# Minibinder edits against an integron gene cassette protein

The target is a bacterial integron gene cassette protein.

Target sequence: MDQTATIITAVSTPEYKKIVIETLQGLRYTADLACFESVYCFPKNFAEWQKVSIDSDSLALIWSSRFEVHGDQVIALSMKKEALSFQNQSASCS

Starting binder: SPPEEEVDVTVEVEELDEVDGLKRYAITITITLKNGGQKTLRFYGRVKEEQLLKFIELMIQILLSQ

The two are predicted to dock like this:
């Protein structure tokens, strides 16, 4: 388990459903959350999207009692590779 | 049944609370690679109960794409 807890120190919202975070180590991660449109109840527009805060334990981003995103999700999404899977699988569900 | 997959995926889910029909889940996804290595992601999310499996499926796909 690679569980160095990621402490979020800054957040910005460059576009609707997109996030940039900075971590305690000074690393910056950018993620596009639009792929979760079918499962998340996003804030309704860009103005509401900009009203994000960092949770009290600095592990998550909070917009409201109805919407939050965990920092490790942002990092995982930011590190997603489009490239080469050597798994050689034809996944029928995508 | 014998698995055909080259990886194993284990998911643990804990329901934490609920607001306005949206449940907050603590989710741990562990992917065991064919070489014995593991990737683990623990995260939180708020989704409707009927969207939980799709939410997890999307996160698994993201982890597998790394």
């Amino acid at each position: 388990m690679d569980q160095t807890a990621t402490i979020i120190t800054a957040v910005s919202t460059p576009e609707y459903k997109k996030i940039v975070i900075e971590t305690l180590q000074g690393l910056r991660y950018t993620a596009d959350l639009a792929c979760f449109e079918s499962v998340y109840c996003f804030p309704k527009n860009f103005a509401e999207w900009q009203k994000v805060s960092i949770d009290s334990d600095s592990l998550a981003l909070i917009w409201s009692s109805r919407f939050e995103v965990h920092g490790d999700q942002v990092i995982a999404l930011s590190m997603k590779k489009e490239a080469l899977s050597f798994q050689n699988q034809s996944a029928s569900c995508s | 049944s014998p698995p055909e997959e080259e990886v194993d995926v284990t998911v643990e889910v804990e329901e934490l609370d609920e607001v306005d029909g949206l449940k907050r889940y603590a989710i741990t996804i562990t992917i065991t690679l064919k070489n014995g290595g593991q990737k683990t992601l623990r995260f939180y999310g708020r989704v409707k109960e009927e969207q939980l499996l799709k939410f997890i499926e999307l996160m698994i796909q993201i982890l597998l794409s790394q």

All structures and binding effects described here are computed, not measured in a laboratory.

## Trial 1: Lys54Arg + Glu57Pro + Leu64Ile

Carrying Lys54Arg + Glu57Pro + Leu64Ile, the binder is predicted to bind far worse than its parent, the best design so far. Of these helix positions, only Lys54 steadily contacts the target, at Val39, and the variant cannot be placed reliably. Proline may disrupt the helix, but its effect is not isolated. The starting design remains the parent.

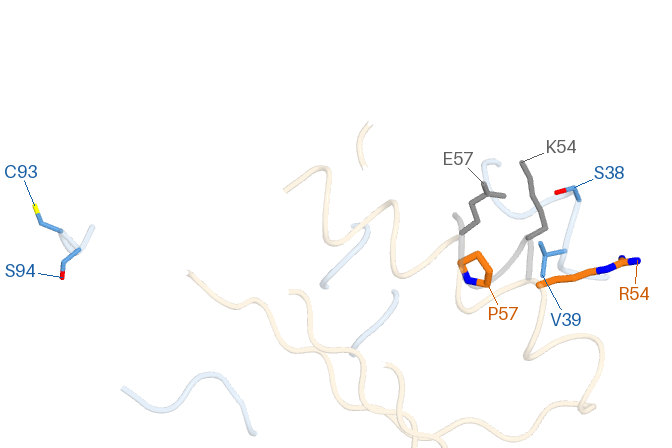
Lys54Arg and Glu57Pro near target Ser38, Val39, Cys93 and Ser94, with old side chains gray, new ones orange and target residues blue. Only one of the repeated predictions is pictured each time, with dashes for its possible hydrogen bonds; the discussion ignores those that don't recur across predictions.

## Trial 2: Gln51Asn + Phe55Tyr + Gln61Asp

The binder with Gln51Asn + Phe55Tyr + Gln61Asp is expected to bind more avidly than the parent. Asn51 still meets target Val39. Tyr55 stays against target Phe36, Val39 and Tyr40, adding hydrogen bonds to Tyr40 and Gln73, while Asp61 gives up a marginal contact. Elsewhere, binder Lys54 gains a hydrogen bond to target Ser38, and binder Ser65 loses one to target Lys81. No edit can be credited alone, and all three carry forward.

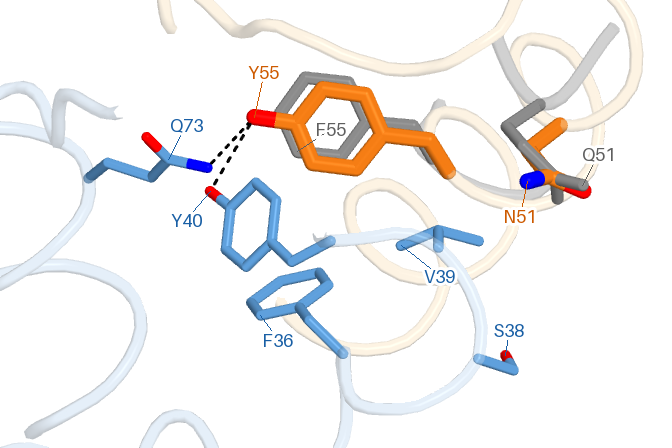
Phe55Tyr and Gln51Asn with target Phe36, Val39, Tyr40 and Gln73.

## Trial 3: Arg46Thr

Per the model, Arg46Thr probably lowers affinity sharply. From the binder's third strand, Arg46 hydrogen-bonds to the backbone of target Ser65 and lies against target Arg66. Threonine is plausibly too short to do the same, and the variant has no dependable placement. The parent stays.

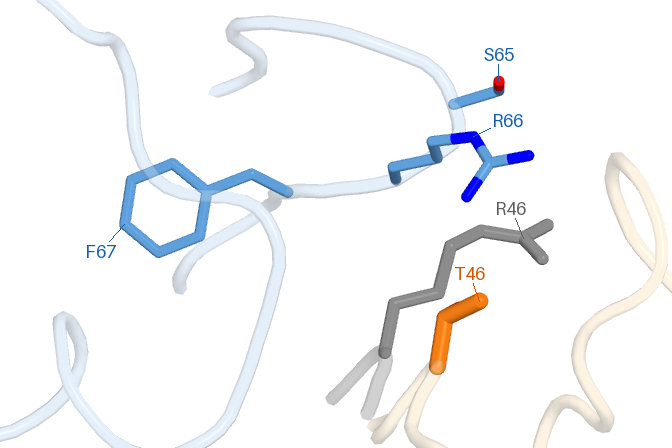
Arg46Thr beside target Ser65, Arg66 and Phe67.

## Trial 4: Asn51Asp

Asn51Asp appears inconsequential for predicted binding. Both similarly sized side chains touch target Val39, suggesting that this helix position tolerates a negative charge. Binder Ile62 loses contact with target Lys80 at no evident cost. The edit is not kept.

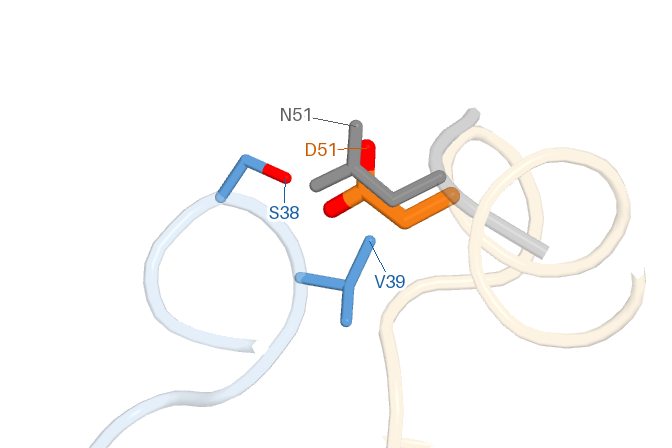
Asn51Asp beside target Ser38 and Val39.

## Trial 5: Val47Glu + Leu58Met + Ile62Val

One would expect the Val47Glu + Leu58Met + Ile62Val variant to bind far more weakly than the parent. In the parent, strand residue Val47 meets target Val39 and Tyr40, while helix residues Leu58 and Ile62 both rest on target Phe36. The variant yields no trustworthy complex. A charge in this hydrophobic patch is a plausible cause, though either helix edit could contribute. All are dropped.

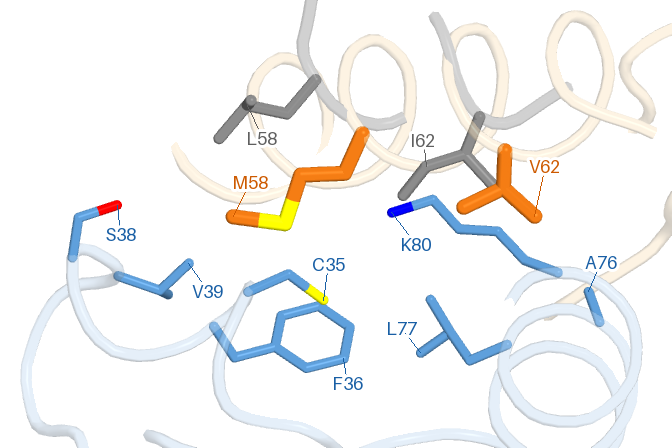
Ile62Val and Leu58Met with target Phe36, Val39, Leu77 and Lys80.

## Trial 6: Lys54Glu

The computed best guess is that Lys54Glu leaves binding about unchanged. Like lysine, glutamate at this helix position hydrogen-bonds to target Ser38 and touches Val39. A serine hydroxyl can donate or accept a hydrogen bond, which may explain why either charge fits. The parent is retained.

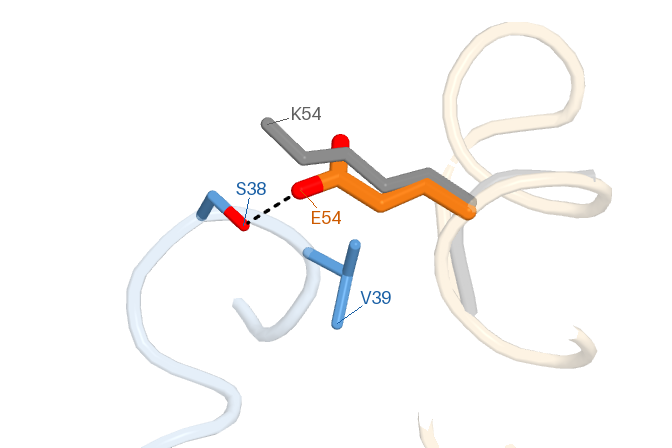
Lys54Glu beside target Ser38 and Val39.

## Trial 7: Leu22Met + Arg24Gln + Ile62Ala

Carrying Leu22Met + Arg24Gln + Ile62Ala, the binder is modelled to bind worse than the parent. On its second strand, Met22 keeps target Arg66 but loses Cys41, and Gln24 gives up the salt bridge to target Glu68. On its helix, Ile62 reaches target Phe36, Leu77 and Lys80, whereas alanine only grazes target Ala76 and Leu77. Any of these losses could matter, and no edit is kept.

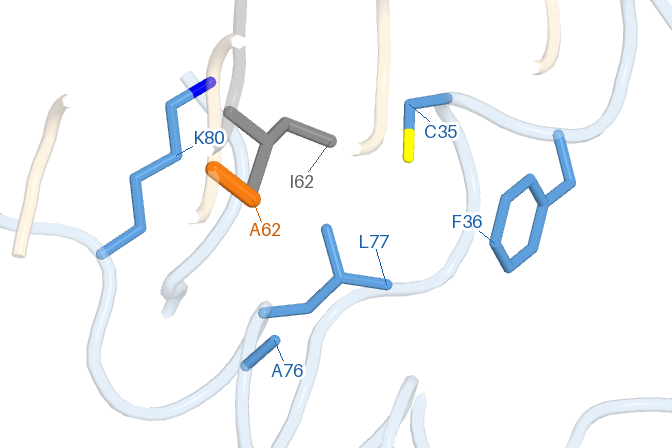
Ile62Ala with target Phe36, Ala76, Leu77 and Lys80.

## Trial 8: Asp20Ala + Arg46Glu + Asn51Asp

The binder with Asp20Ala + Arg46Glu + Asn51Asp should, by prediction, bind far less avidly than the parent. Alanine cannot make loop residue Asp20's salt bridge to target Arg66, and glutamate lacks Arg46's hydrogen-bond donors. No reliable arrangement emerges. Asn51Asp is neutral alone, so suspicion falls on the other two edits. The parent stands.

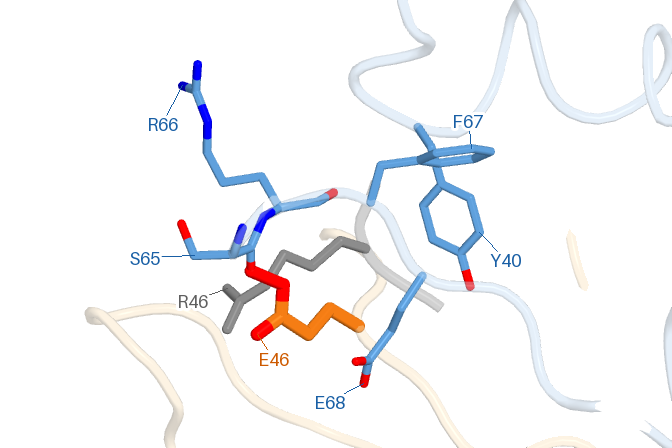
Arg46Glu near target Ser65, Arg66 and Glu68.

## Trial 9: Leu58Ile

According to the model, Leu58Ile probably boosts affinity. Isoleucine keeps this helix position against target Phe36 and Val39 and also reaches target Cys35. Branching closer to the backbone may fit this hydrophobic surface better. The variant becomes the parent.

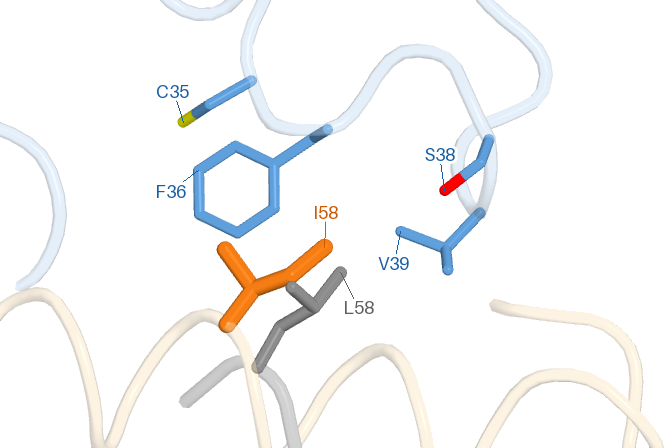
Leu58Ile with target Cys35, Phe36 and Val39.

## Trial 10: Arg46Lys

Arg46Lys appears strongly detrimental to predicted binding. Lysine keeps the hydrogen bond to the backbone of target Ser65 and even adds a salt bridge to target Glu68. However, binder Val47 loses target Val39, and binder Ile62 loses target Phe36. These changes do not fully explain so large a drop, although arginine's broad guanidinium group may seat the binder in a way that charge alone cannot. Arg46 stays.

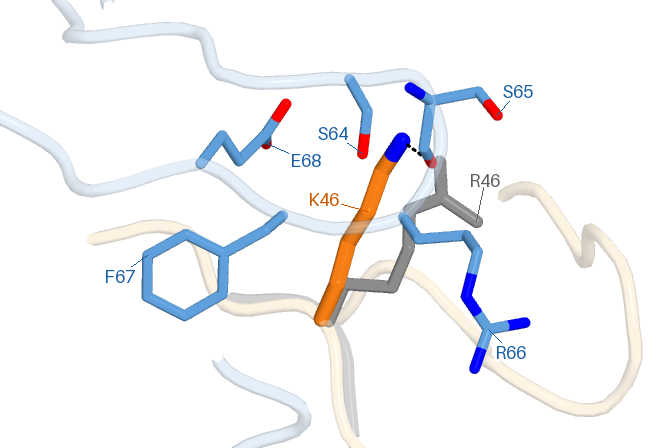
Arg46Lys near target Ser65, Arg66 and Glu68.

## Trial 11: Arg46Gln + Tyr55Phe + Gln66Ile

One would expect the Arg46Gln + Tyr55Phe + Gln66Ile variant to bind much more weakly than the parent. It removes the binder's Arg46, the Tyr55 hydroxyl and the terminal glutamine that hydrogen-bonds to the backbone of target Ala76. Its position on the target is uncertain. The single edits at position 46 suggest that losing arginine could suffice. Nothing carries forward.

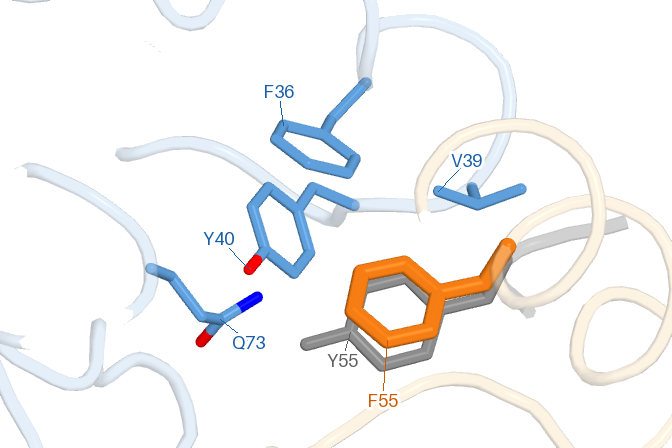
Tyr55Phe, with the variant overlaid on the parent's pose, near target Phe36, Val39, Tyr40 and Gln73.

## Trial 12: Lys54Glu

The prediction is that Lys54Glu, now alongside Ile58, leaves binding essentially unchanged. Glutamate keeps the contact with target Val39 and makes a hydrogen bond to target Ser38 that this parent lacks. That bond may merely replace one to water. Lys54 remains.

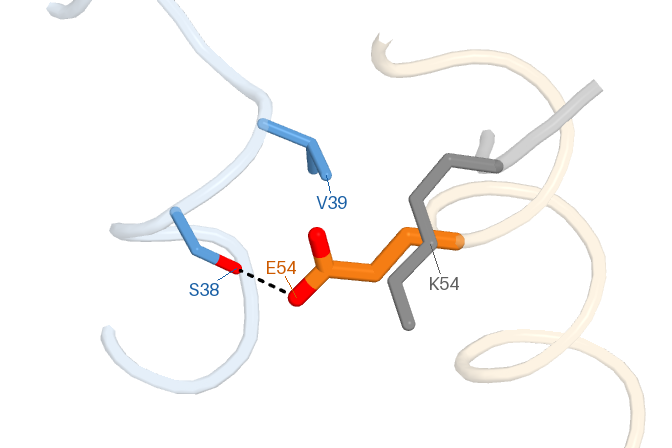
Lys54Glu with target Ser38 and Val39.

## Trial 13: Arg24Gln

Carrying Arg24Gln, the binder is predicted to bind worse than the parent. The salt bridge to target Glu68 becomes a hydrogen bond from a neutral side chain. Binder Arg46 picks up a salt bridge to that glutamate, apparently without compensating. Position 24 therefore seems to benefit from positive charge, and arginine is retained.

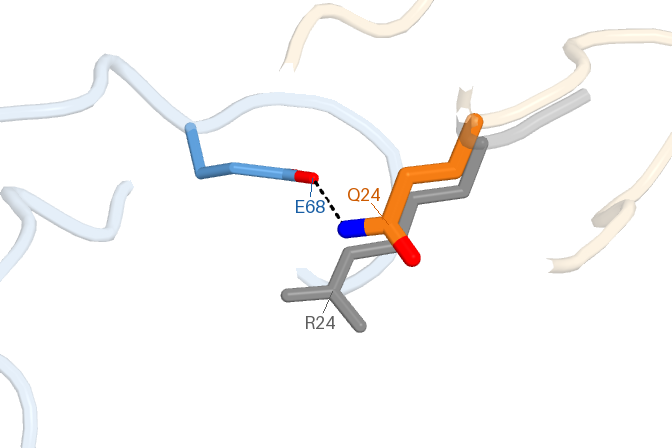
Arg24Gln beside target Glu68.

## Trial 14: Leu41Val + Phe43Tyr + Asn51Gln

The binder with Leu41Val + Phe43Tyr + Asn51Gln is expected to bind about as avidly as the parent. On its third strand, the shorter Val41 loses target Asp72, while Tyr43 preserves the ring's contacts with target His70 and Gln73. Binder Gln51 adds a hydrogen bond to the backbone of target Ser38. The effects may be small or may cancel, and the parent is unchanged.

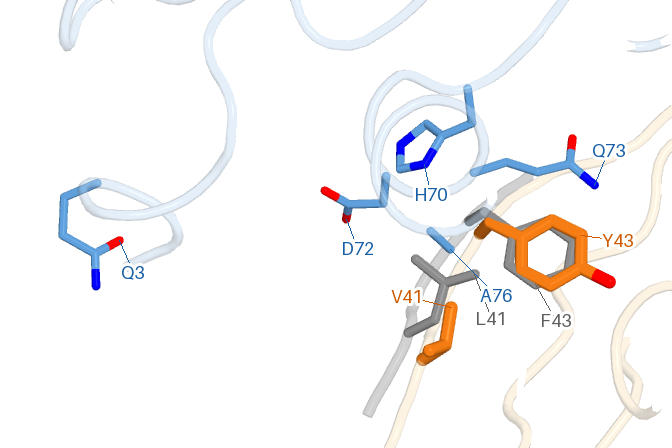
Phe43Tyr and Leu41Val with target His70, Asp72 and Gln73.

## Trial 15: Tyr55Leu

Per the model, Tyr55Leu probably raises affinity. Leucine still nestles against target Phe36, Val39 and Tyr40 but gives up the hydrogen bonds to target Tyr40 and Gln73. Hydrophobic fit may count for more here than a ring or hydroxyl, though no new contact explains the gain. This variant becomes the parent.

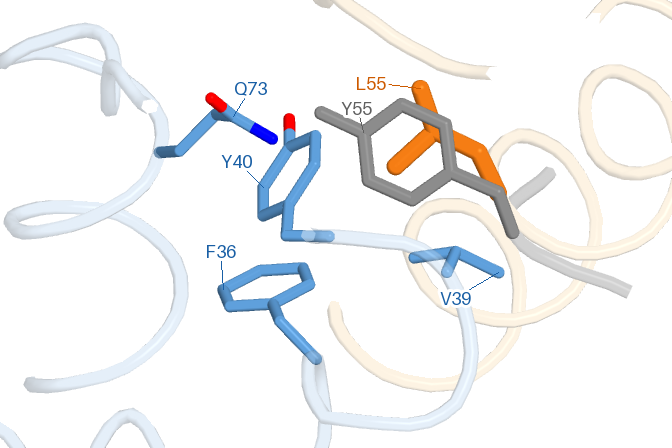
Tyr55Leu with target Phe36, Val39, Tyr40 and Gln73.

## Trial 16: Glu57Leu

Glu57Leu appears to matter little to computed binding. Neither side chain steadily contacts the target, and both suit a helix, which probably explains the tolerance. The edit is not adopted.

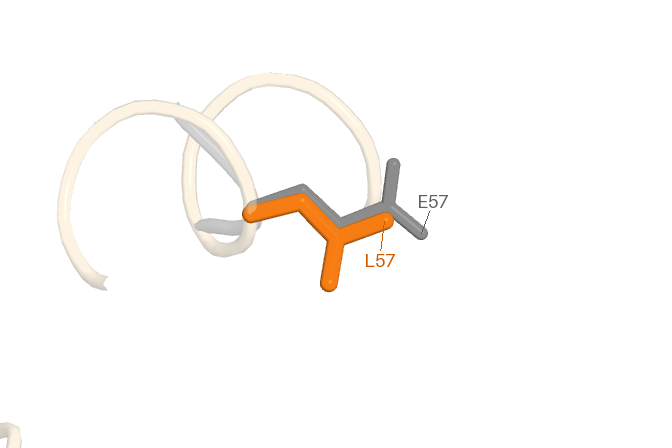
Glu57Leu, with no target residue close enough to draw.

## Trial 17: Leu33Tyr

One would expect the Leu33Tyr variant to bind about as tightly as the parent. This second-strand position makes no lasting target contact with either side chain. Binder Ile62 loses target Phe36 without an evident penalty. Leu33 stays.

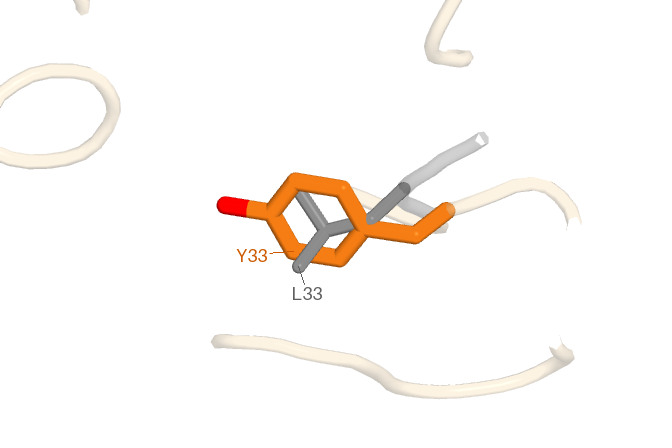
Leu33Tyr, with no target residue near enough to show.

## The resulting design

The best design overall comes from trial 15 and differs from the start by Gln51Asn + Phe55Leu + Leu58Ile + Gln61Asp. It is predicted to bind far better than the start, with a confidently modelled interface.

Final binder: SPPEEEVDVTVEVEELDEVDGLKRYAITITITLKNGGQKTLRFYGRVKEENLLKLIEIMIDILLSQ

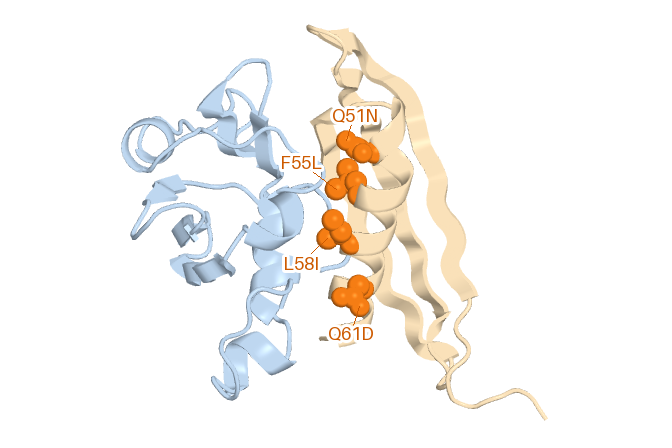
The final complex, with the target pale blue, the binder pale orange and side chains that differ from the start as orange spheres.

## What this target wants from a binder

The predictions favor a hydrophobic face over target Phe36, Val39 and Tyr40, formed by binder Val47, Leu55, Ile58, Met59 and Ile62. Single edits support leucine over tyrosine at 55 and isoleucine over leucine at 58. They also favor two binder arginines: Arg46 against target Ser65 and Arg66, and Arg24 paired with target Glu68. Binder Asp20, Leu22, Phe43 and Gln66 extend the interface, but none is tested alone.

Binder positions 51 and 54 accept the polar alternatives tried singly, and 33 and 57 lie outside the interface. Above all, the predictions argue against replacing Arg46, even with lysine, and then against neutralizing Arg24. Proline within the helix, a charge at 47 and a smaller side chain at 62 also look risky, though that evidence comes only from combined edits.